Designing a minibinder against bacterial dephospho-CoA kinase

A phenylalanine sits at the end of this target's last helix, offering its greasy ring to a binder at one edge of a site that also includes neighboring strands and acidic loops. The target is bacterial dephospho-CoA kinase, the enzyme that completes coenzyme A synthesis, and the binder is a helical miniprotein of 63 residues. Every structure and effect on binding here is a computed best guess, and none has been measured.

Target sequence: MLVIGITGTLGSGKGTIVEHLVKKHGFRHYSVREFLLQEIEKQGLPPNRDSMVKVANTLRKQYTPYYIVAELFDQAVNEGKDAVIESIRTPGEVEFLRQQEHFLLIAVDADPYLRYQRIKKRKSETDNIDFATFIENEKREMTATDPNKQNLQKCIQMADIKFLNNGAVKDLTNQVDEALFGNR

Starting binder: SEAEELYRESRRVMEEHPEIVDRWSEAHLRVAESNLRDGGDPEKALRLARKLERRLERAAAAQ

The two are predicted to dock like this:
């Protein structure tokens, strides 16, 4: 059994890797987002971003700062299949997971302007943020010093391996296959 | 280096004892070898090498 955690910068290609692991390698996908949506439904809250942030913060204060990823890891172990856990964003989550058997942490990153262009293209019909706003938003997620707050820079540093997604989708998925599975 | 020696020994053990090899140990060894080729952090490499060694020892003891 192999459990892969994914961290990385916004627009870097985390979803591409998840899809590749699921479709080509038969991995089971565990999502912090899906976990929170289920919890929101149980509590009768509106299914929106504010509810997800509130529930996540409440759970982390009530139990532990890494509670959500610990629950997802336990679900993966109980299911017993190869698994991918996405949306790892805090050093405390990484510290918990790196102590577990079966776990590897991967990071994905790309040139900031390429990431901006990818995000802008996805939202080109409805949303328009400029590059400066994109960088400002990212800085808030990457500069917290508390291990229980988001710090993508530290999580990327703690990863077992880092992939660079500056090219085509196939270039990224080939890097993943070569590094983890030997081009099978 | 010490990490390189540990990974070489772990690779030898895995080749000789395929019954203790799992998908994690194979992926972990590949990641370690990739990091060493790319000139990665020596302290990270050693930590990962020791994790693999301990895992293989536990897997062998459980046989």
């Amino acid at each position: 059994m192999l459990v892969i955690g994914i961290t990385g910068t916004l627009g870097s290609g985390k979803g591409t890797i998840v899809e590749h692991l699921v479709k080509k390698h038969g991995f089971r996908h565990y999502s912090v987002r899906e976990f929170l949506l289920q919890e929101i439904e149980k509590q009768g809250l509106p299914p929106n971003r504010d509810s997800m942030v509130k529930v996540a913060n409440t759970l982390r204060k009530q139990y532990t700062p890494y509670y959500i990823v610990a629950e997802l890891f336990d679900q993966a172990v109980n299911e017993g299949k190869d698994a991918v856990i996405e949306s790892i964003r805090t050093p405390g989550e990484v510290e918990f997971l790196r102590q577990q058997e079966h776990f590897l942490l991967i990071a994905v990153d790309a040139d900031p302007y390429l990431r901006y262009q990818r995000i802008k293209k996805r939202k080109s019909e409805t949303d328009n943020i400029d590059f400066a706003t994109f960088i400002e938003n990212e800085k808030r997620e990457m500069t917290a010093t508390d291990p229980n707050k988001q710090n993508l820079q530290k999580c990327i540093q703690m990863a077992d391996i880092k992939f660079l997604n500056n090219g085509a989708v196939k270039d990224l998925t080939n890097q993943v296959d070569e590094a983890l599975f030997g081009n099978r | 280096s010490e990490a390189e020696e540990l990974y070489r020994e772990s690779r030898r053990v895995m080749e000789e004892h395929p019954e203790i090899v799992d998908r994690w140990s194979e992926a972990h060894l590949r990641v370690a070898e990739s990091n060493l080729r790319d000139g990665g952090d020596p302290e990270k490499a050693l930590r990962l090498a020791r994790k693999l060694e301990r895992r293989l020892e536990r897997a062998a003891a459980a046989q």

In the starting model, the binder's second helix does most of the nonpolar work. Its R23 lies against the target's L2 and that phenylalanine, F181, and forms a salt bridge with the target's D82. Farther along, the binder's W24, A27, R30 and V31 also rest on the target. The third helix is more polar, with K44 and K51 hydrogen bonding to target backbone while R55 and R58 pair with the target's E101. Each variant alters the working design, meaning the best one so far, and is compared with it. All changes are in the binder.

1. As long as W24Q is included, the binder is predicted to outbind the starting design. The tryptophan, on the second helix, lies against the target's L2, H102 and F103 and hydrogen bonds to the F103 backbone. Glutamine gives up F103 but stays against L2 and H102, and it hydrogen bonds to H102 and the backbone of E101. Nearby, the binder's R23 gains the target's F27, and its H28 gains L104. A slimmer side chain that both donates and accepts hydrogen bonds probably suits this partly polar spot and lets its neighbors settle in. W24Q joins the working design.

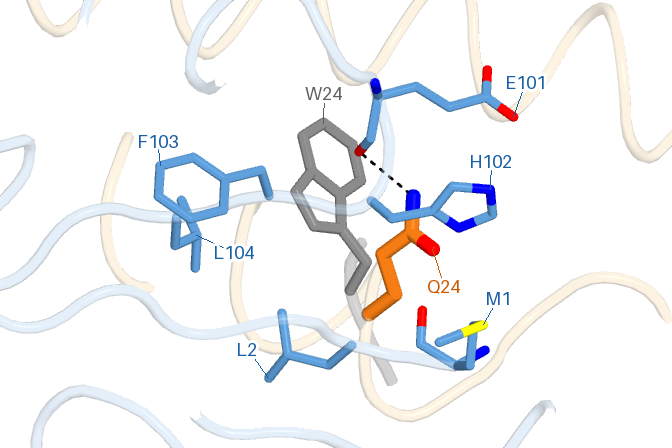
W24Q, with the old side chain in gray, the new one in orange, and target residues including L2, E101, H102 and F103 in blue. Each close-up shows one of several predicted models, with close polar atoms joined by dashes; a bond that most other predictions lack is treated as absent in the text.

2. It seems that D22G and R23V, placed together in the working design, are unfavorable to predicted binding. D22, in the loop before the second helix, only grazes the target's M1, and glycine has no lasting contact. Valine at 23 touches the target's L2 and F181 but loses arginine's salt bridge to D82, its hydrogen bond to the H25 backbone and its contact with F27. Those losses are the likelier cause, though a more flexible loop could contribute. Neither change is kept.

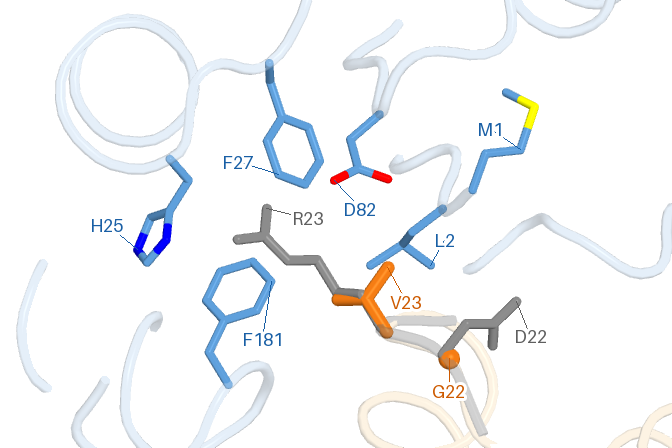
R23V and D22G, shown with the target's M1, L2, H25, F27, D82 and F181.

3. R30N may render the binder far less potent than the working design, going by the prediction. R30 extends from the second helix across the target's A179, L180 and F181. Asparagine trades that packing for hydrogen bonds to the L180 backbone and to R184, the target's last residue. In this design, polar links to an exposed chain end appear to be poor compensation for the surface that arginine covers. R30 stays.

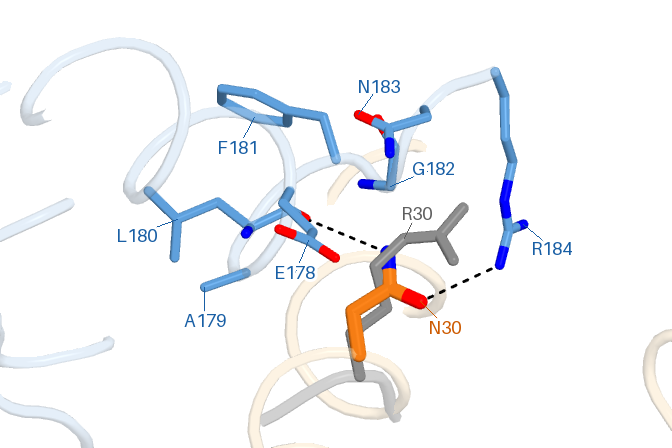
R30N beside the target's A179, L180, F181 and R184.

4. With R30E and R54I included, the binder is expected to fall far short of the working design. Glutamate at 30 forms a salt bridge with the target's R184 but gives up the packing against A179, L180 and F181. On the third helix, R54 only brushes the target's E101, and isoleucine makes no steady contact. The resemblance to variant 3 points toward position 30, although the effects cannot be separated. Both changes are dropped.

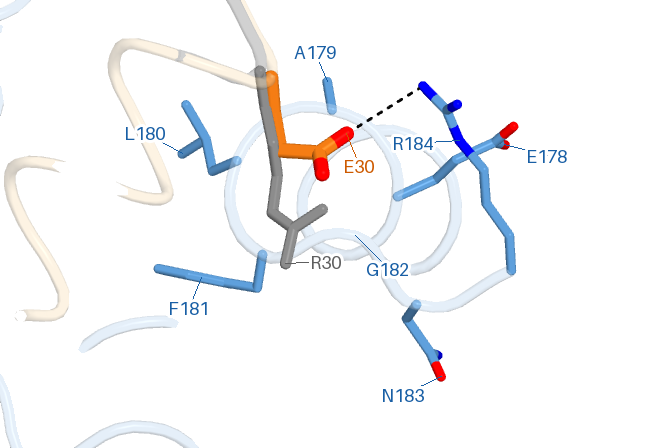
R30E with the target's residues from E178 through R184.

5. The pairing of Q24R and L48F appears highly unfavorable to binding in the model. In the working design, Q24 hydrogen bonds to the target's H102 and E101 backbone, while L48, on the third helix, rests against the target's D160. The variant cannot be placed on the target with confidence, so there are no reliable new contacts to read. Either larger side chain might fit poorly, but the cause is unresolved. The working design is unchanged.

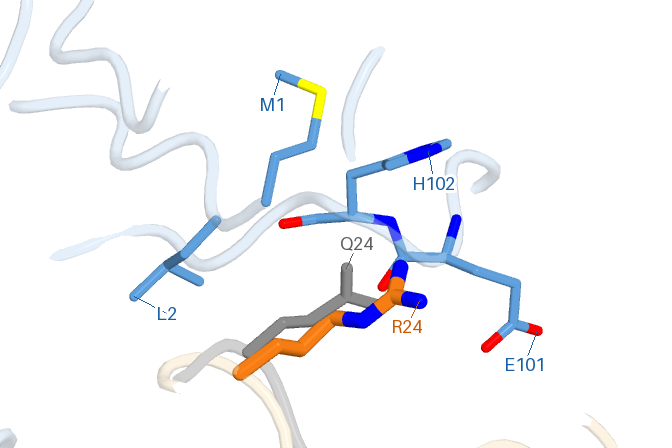
Q24R near the target's M1, L2, E101 and H102.

6. R30N together with R55H may leave the binder less potent, by prediction, than the working design. Asparagine again swaps the packing at 30 for a hydrogen bond to the target's L180 backbone. On the third helix, histidine at 55 touches and hydrogen bonds to the target's E101, replacing a salt bridge. The setback is smaller than with R30N alone, so histidine may soften it, but R55H is never tried by itself. Neither is carried forward.

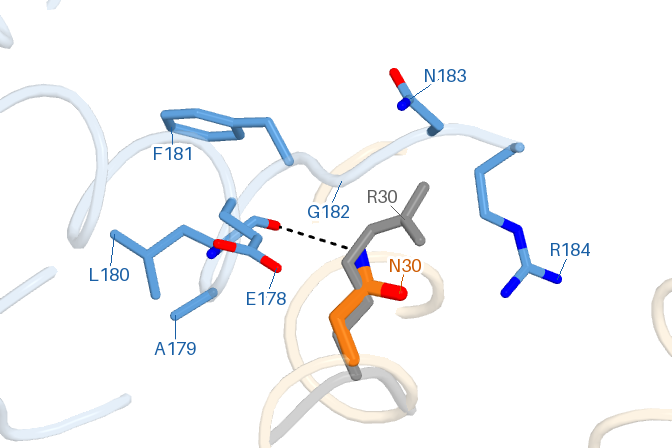
R30N next to the target's A179, L180 and F181.

7. As long as S34K is present, the binder is predicted to underperform the working design by a wide margin. S34, on the second helix, makes only glancing contact with the target's I161. Lysine packs against I161, but elsewhere the binder's R23 loses F27 and its R30 loses A179. A long, charged side chain beside this nonpolar patch may nudge the helix out of its preferred position. The change is set aside.

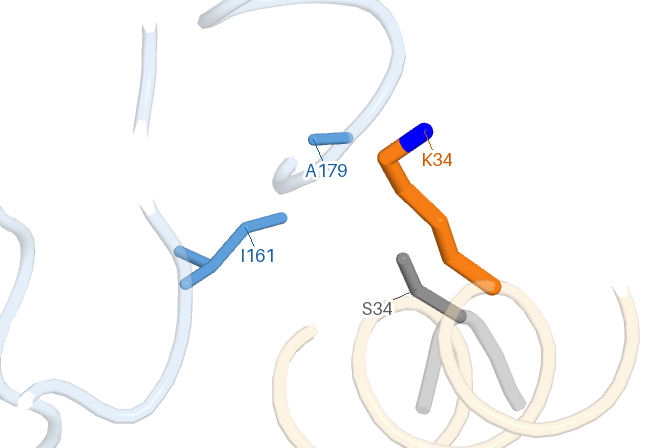
S34K with the target's I161 and A179.

8. It seems that E26I and S34I, added to the working design, are favorable to predicted binding. E26, on the second helix, has no persistent target contact, while isoleucine there lightly touches L180 and F181. Isoleucine at 34 nestles against the target's I161 and A179, plausibly a better match for them than small, polar serine or charged lysine. The binder's R23 also picks up L2, and its R30 leaves L180 while gaining G182 and a hydrogen bond to the E178 backbone. Position 34 shows the fuller new contact, but neither change is tested alone. Both enter the working design.

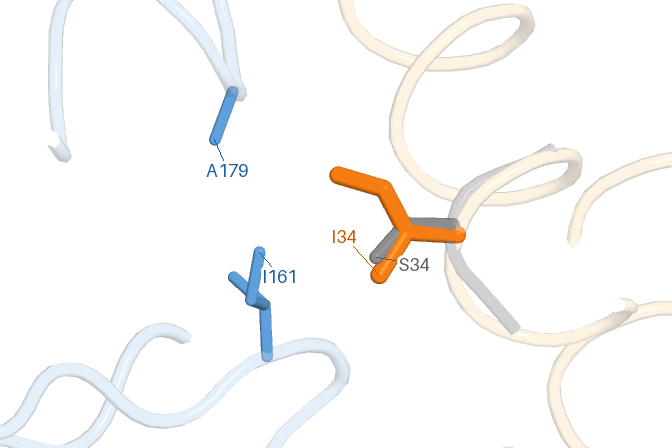
S34I with the target's I161 and A179.

9. R30N, tried in this updated design, may leave the binder about equally potent in the prediction. Here arginine has a salt bridge and a backbone hydrogen bond with the target's E178, and lies across A179, F181 and G182. Asparagine instead hydrogen bonds to the L180 and G182 backbone and to R184, which also draws in the binder's R11 and E33. Those extra contacts, or support from the new isoleucines, may explain why a change that was costly in variant 3 is now tolerated. With no clear gain, R30 remains.

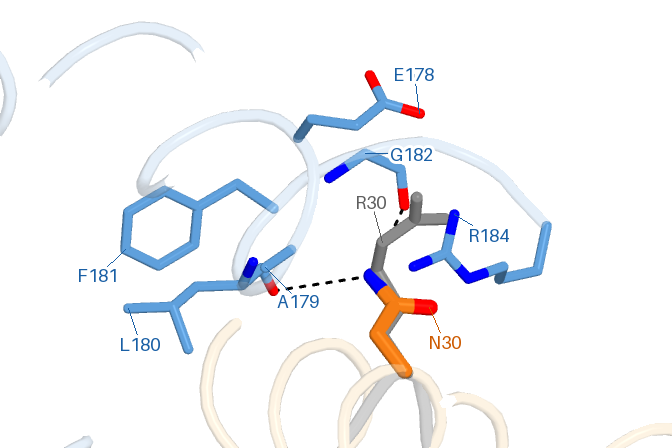
R30N among the target's E178, A179, L180, F181, G182 and R184.

10. With R23P in place, the binder is expected to trail far behind the working design. Arginine's long stem lies against the target's L2, F27 and F181, while the residue also forms the D82 salt bridge and the hydrogen bond to the H25 backbone. Proline holds none of these. The binder's Q24 also loses its hydrogen bond to H102, and H28 loses one to the F103 backbone, suggesting that the disturbance spreads along the helix. R23 is retained.

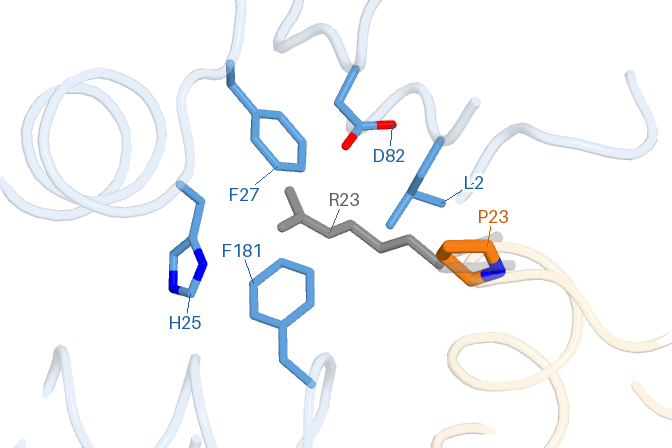
R23P facing the target's L2, H25, F27, D82 and F181.

11. The combination of R23P and R30N looks strongly unfavorable to computed binding. Proline merely skims the target's M1 and L2, and asparagine keeps only the contact with A179. The binder's Q24 abandons its hydrogen bonds to E101 and H102 for the target's V3 backbone, a sign that the helix has shifted. Since R23P alone causes a large predicted loss in this design and R30N alone does not, proline is probably the main cause. Both are discarded.

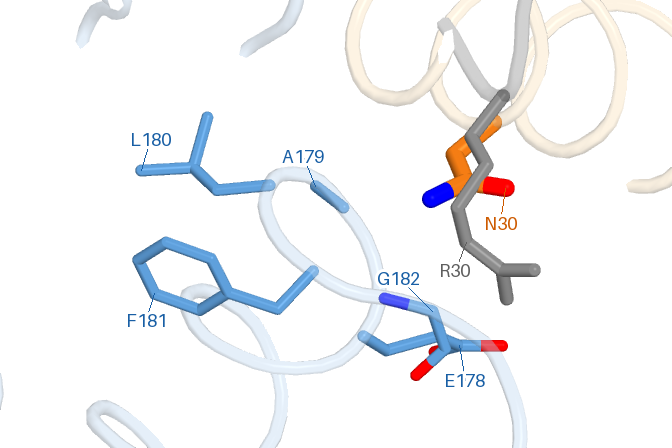
R30N alongside the target's E178, A179, L180, F181 and G182.

12. L6I may leave the binder just as potent as the working design, according to the model. Position 6 is on the first helix, and neither leucine nor isoleucine stays in touch with the target. Exchanging similar nonpolar side chains away from the interface presumably disturbs little. L6 stays.

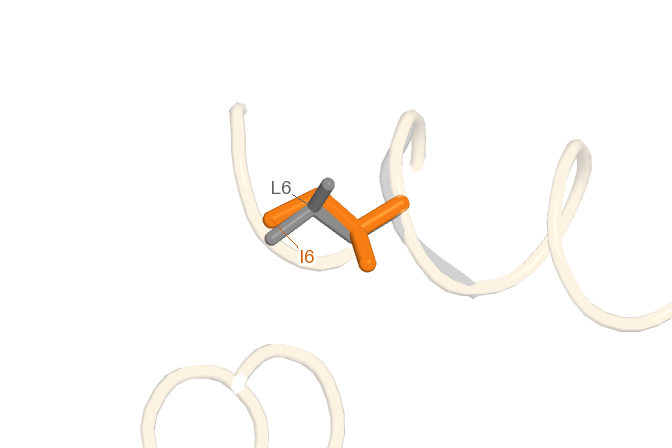
L6I, with no target residue close enough to be drawn.

13. As long as D22H and R23E are included, the binder is predicted to do far worse than the working design. Histidine at 22 loses the faint contact with the target's M1. Glutamate at 23 gives up all of arginine's partners and pairs with the target's R184 instead, while the binder's Q24 moves from E101 and H102 toward M1. A negative charge is probably unwelcome near the target's D82, though histidine's share in the result is unknown. Neither change is adopted.

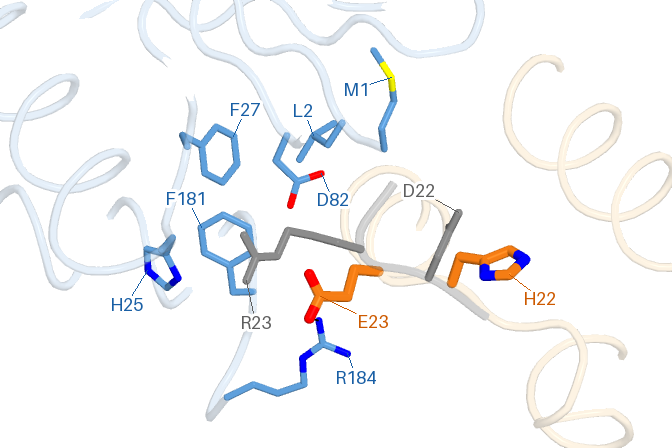
R23E and D22H with target residues including M1, L2, D82, F181 and R184.

14. It seems that R50K, placed in the working design, is inconsequential for predicted binding. Neither side chain at this third-helix position has a lasting contact with the target, and the positive charge is preserved, so the interface likely notices little. R50 is kept.

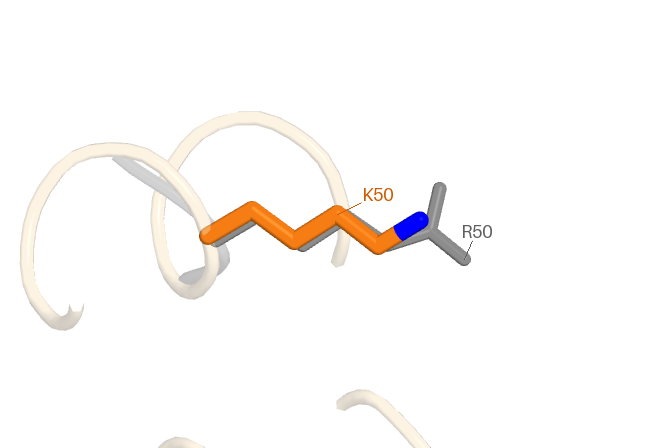
R50K, with no target residue near enough to appear.

15. R23P with R50K may render the binder much less potent, as modelled, than the working design. The prediction finds no trustworthy placement for this variant, so its contacts cannot be read. R50K alone makes little difference, whereas R23P alone strips away the contacts with the target's L2, H25, F27, D82 and F181, which again implicates proline. Both changes are left out.

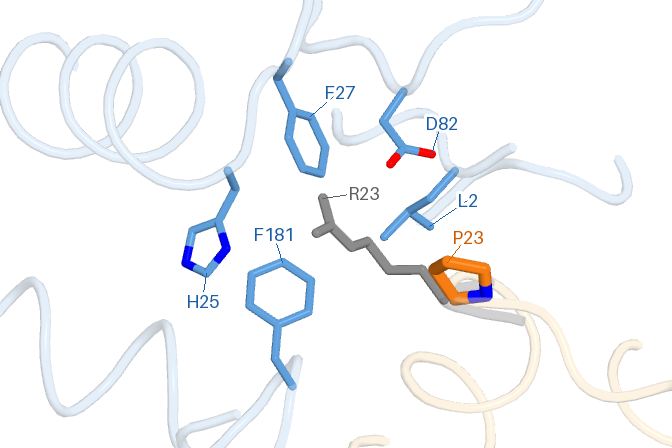
R23P, with the variant laid onto the earlier design's pose, beside the target's L2, H25, F27, D82 and F181.

The best design overall is variant 8, which carries W24Q, E26I and S34I. It is predicted to bind far better than the starting design, and its interface is modelled with confidence.

Final binder: SEAEELYRESRRVMEEHPEIVDRQSIAHLRVAEINLRDGGDPEKALRLARKLERRLERAAAAQ

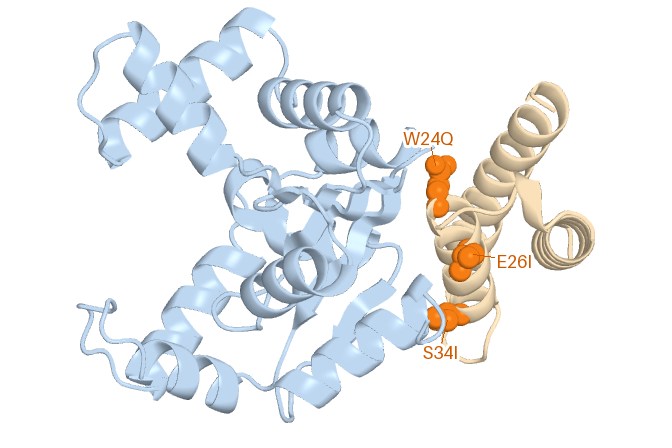
The whole final complex, with the target in pale blue, the binder in pale orange and the side chains that differ from the start as orange spheres.

The predictions favor a binder whose second helix matches a target surface that is part greasy and part polar. Position 23 favors arginine, long enough to cover the target's L2, F27 and F181 and positively charged to meet D82. Position 24 prefers glutamine to tryptophan, with hydrogen bonds to the target's H102 and E101 backbone. Isoleucines at 26 and 34 are favored as a pair, with I34 joining the binder's V31 against the target's I161. Arginine at 30 covers the end of the target's last helix, though asparagine can stand in once those isoleucines are present.

The third helix supplies mostly polar support, with K44 and K51 reaching target backbone, R47 pairing with the target's D160, and R55 and R58 with its E101. These roles are read from the model and are largely untested by changes. Conservative swaps at binder positions 6 and 50 offer no predicted gain. The predictions argue against proline at 23, lysine at 34 and the Q24R and L48F pairing. More tentatively, because other changes came with them, they discourage valine or glutamate at 23 and glutamate at 30.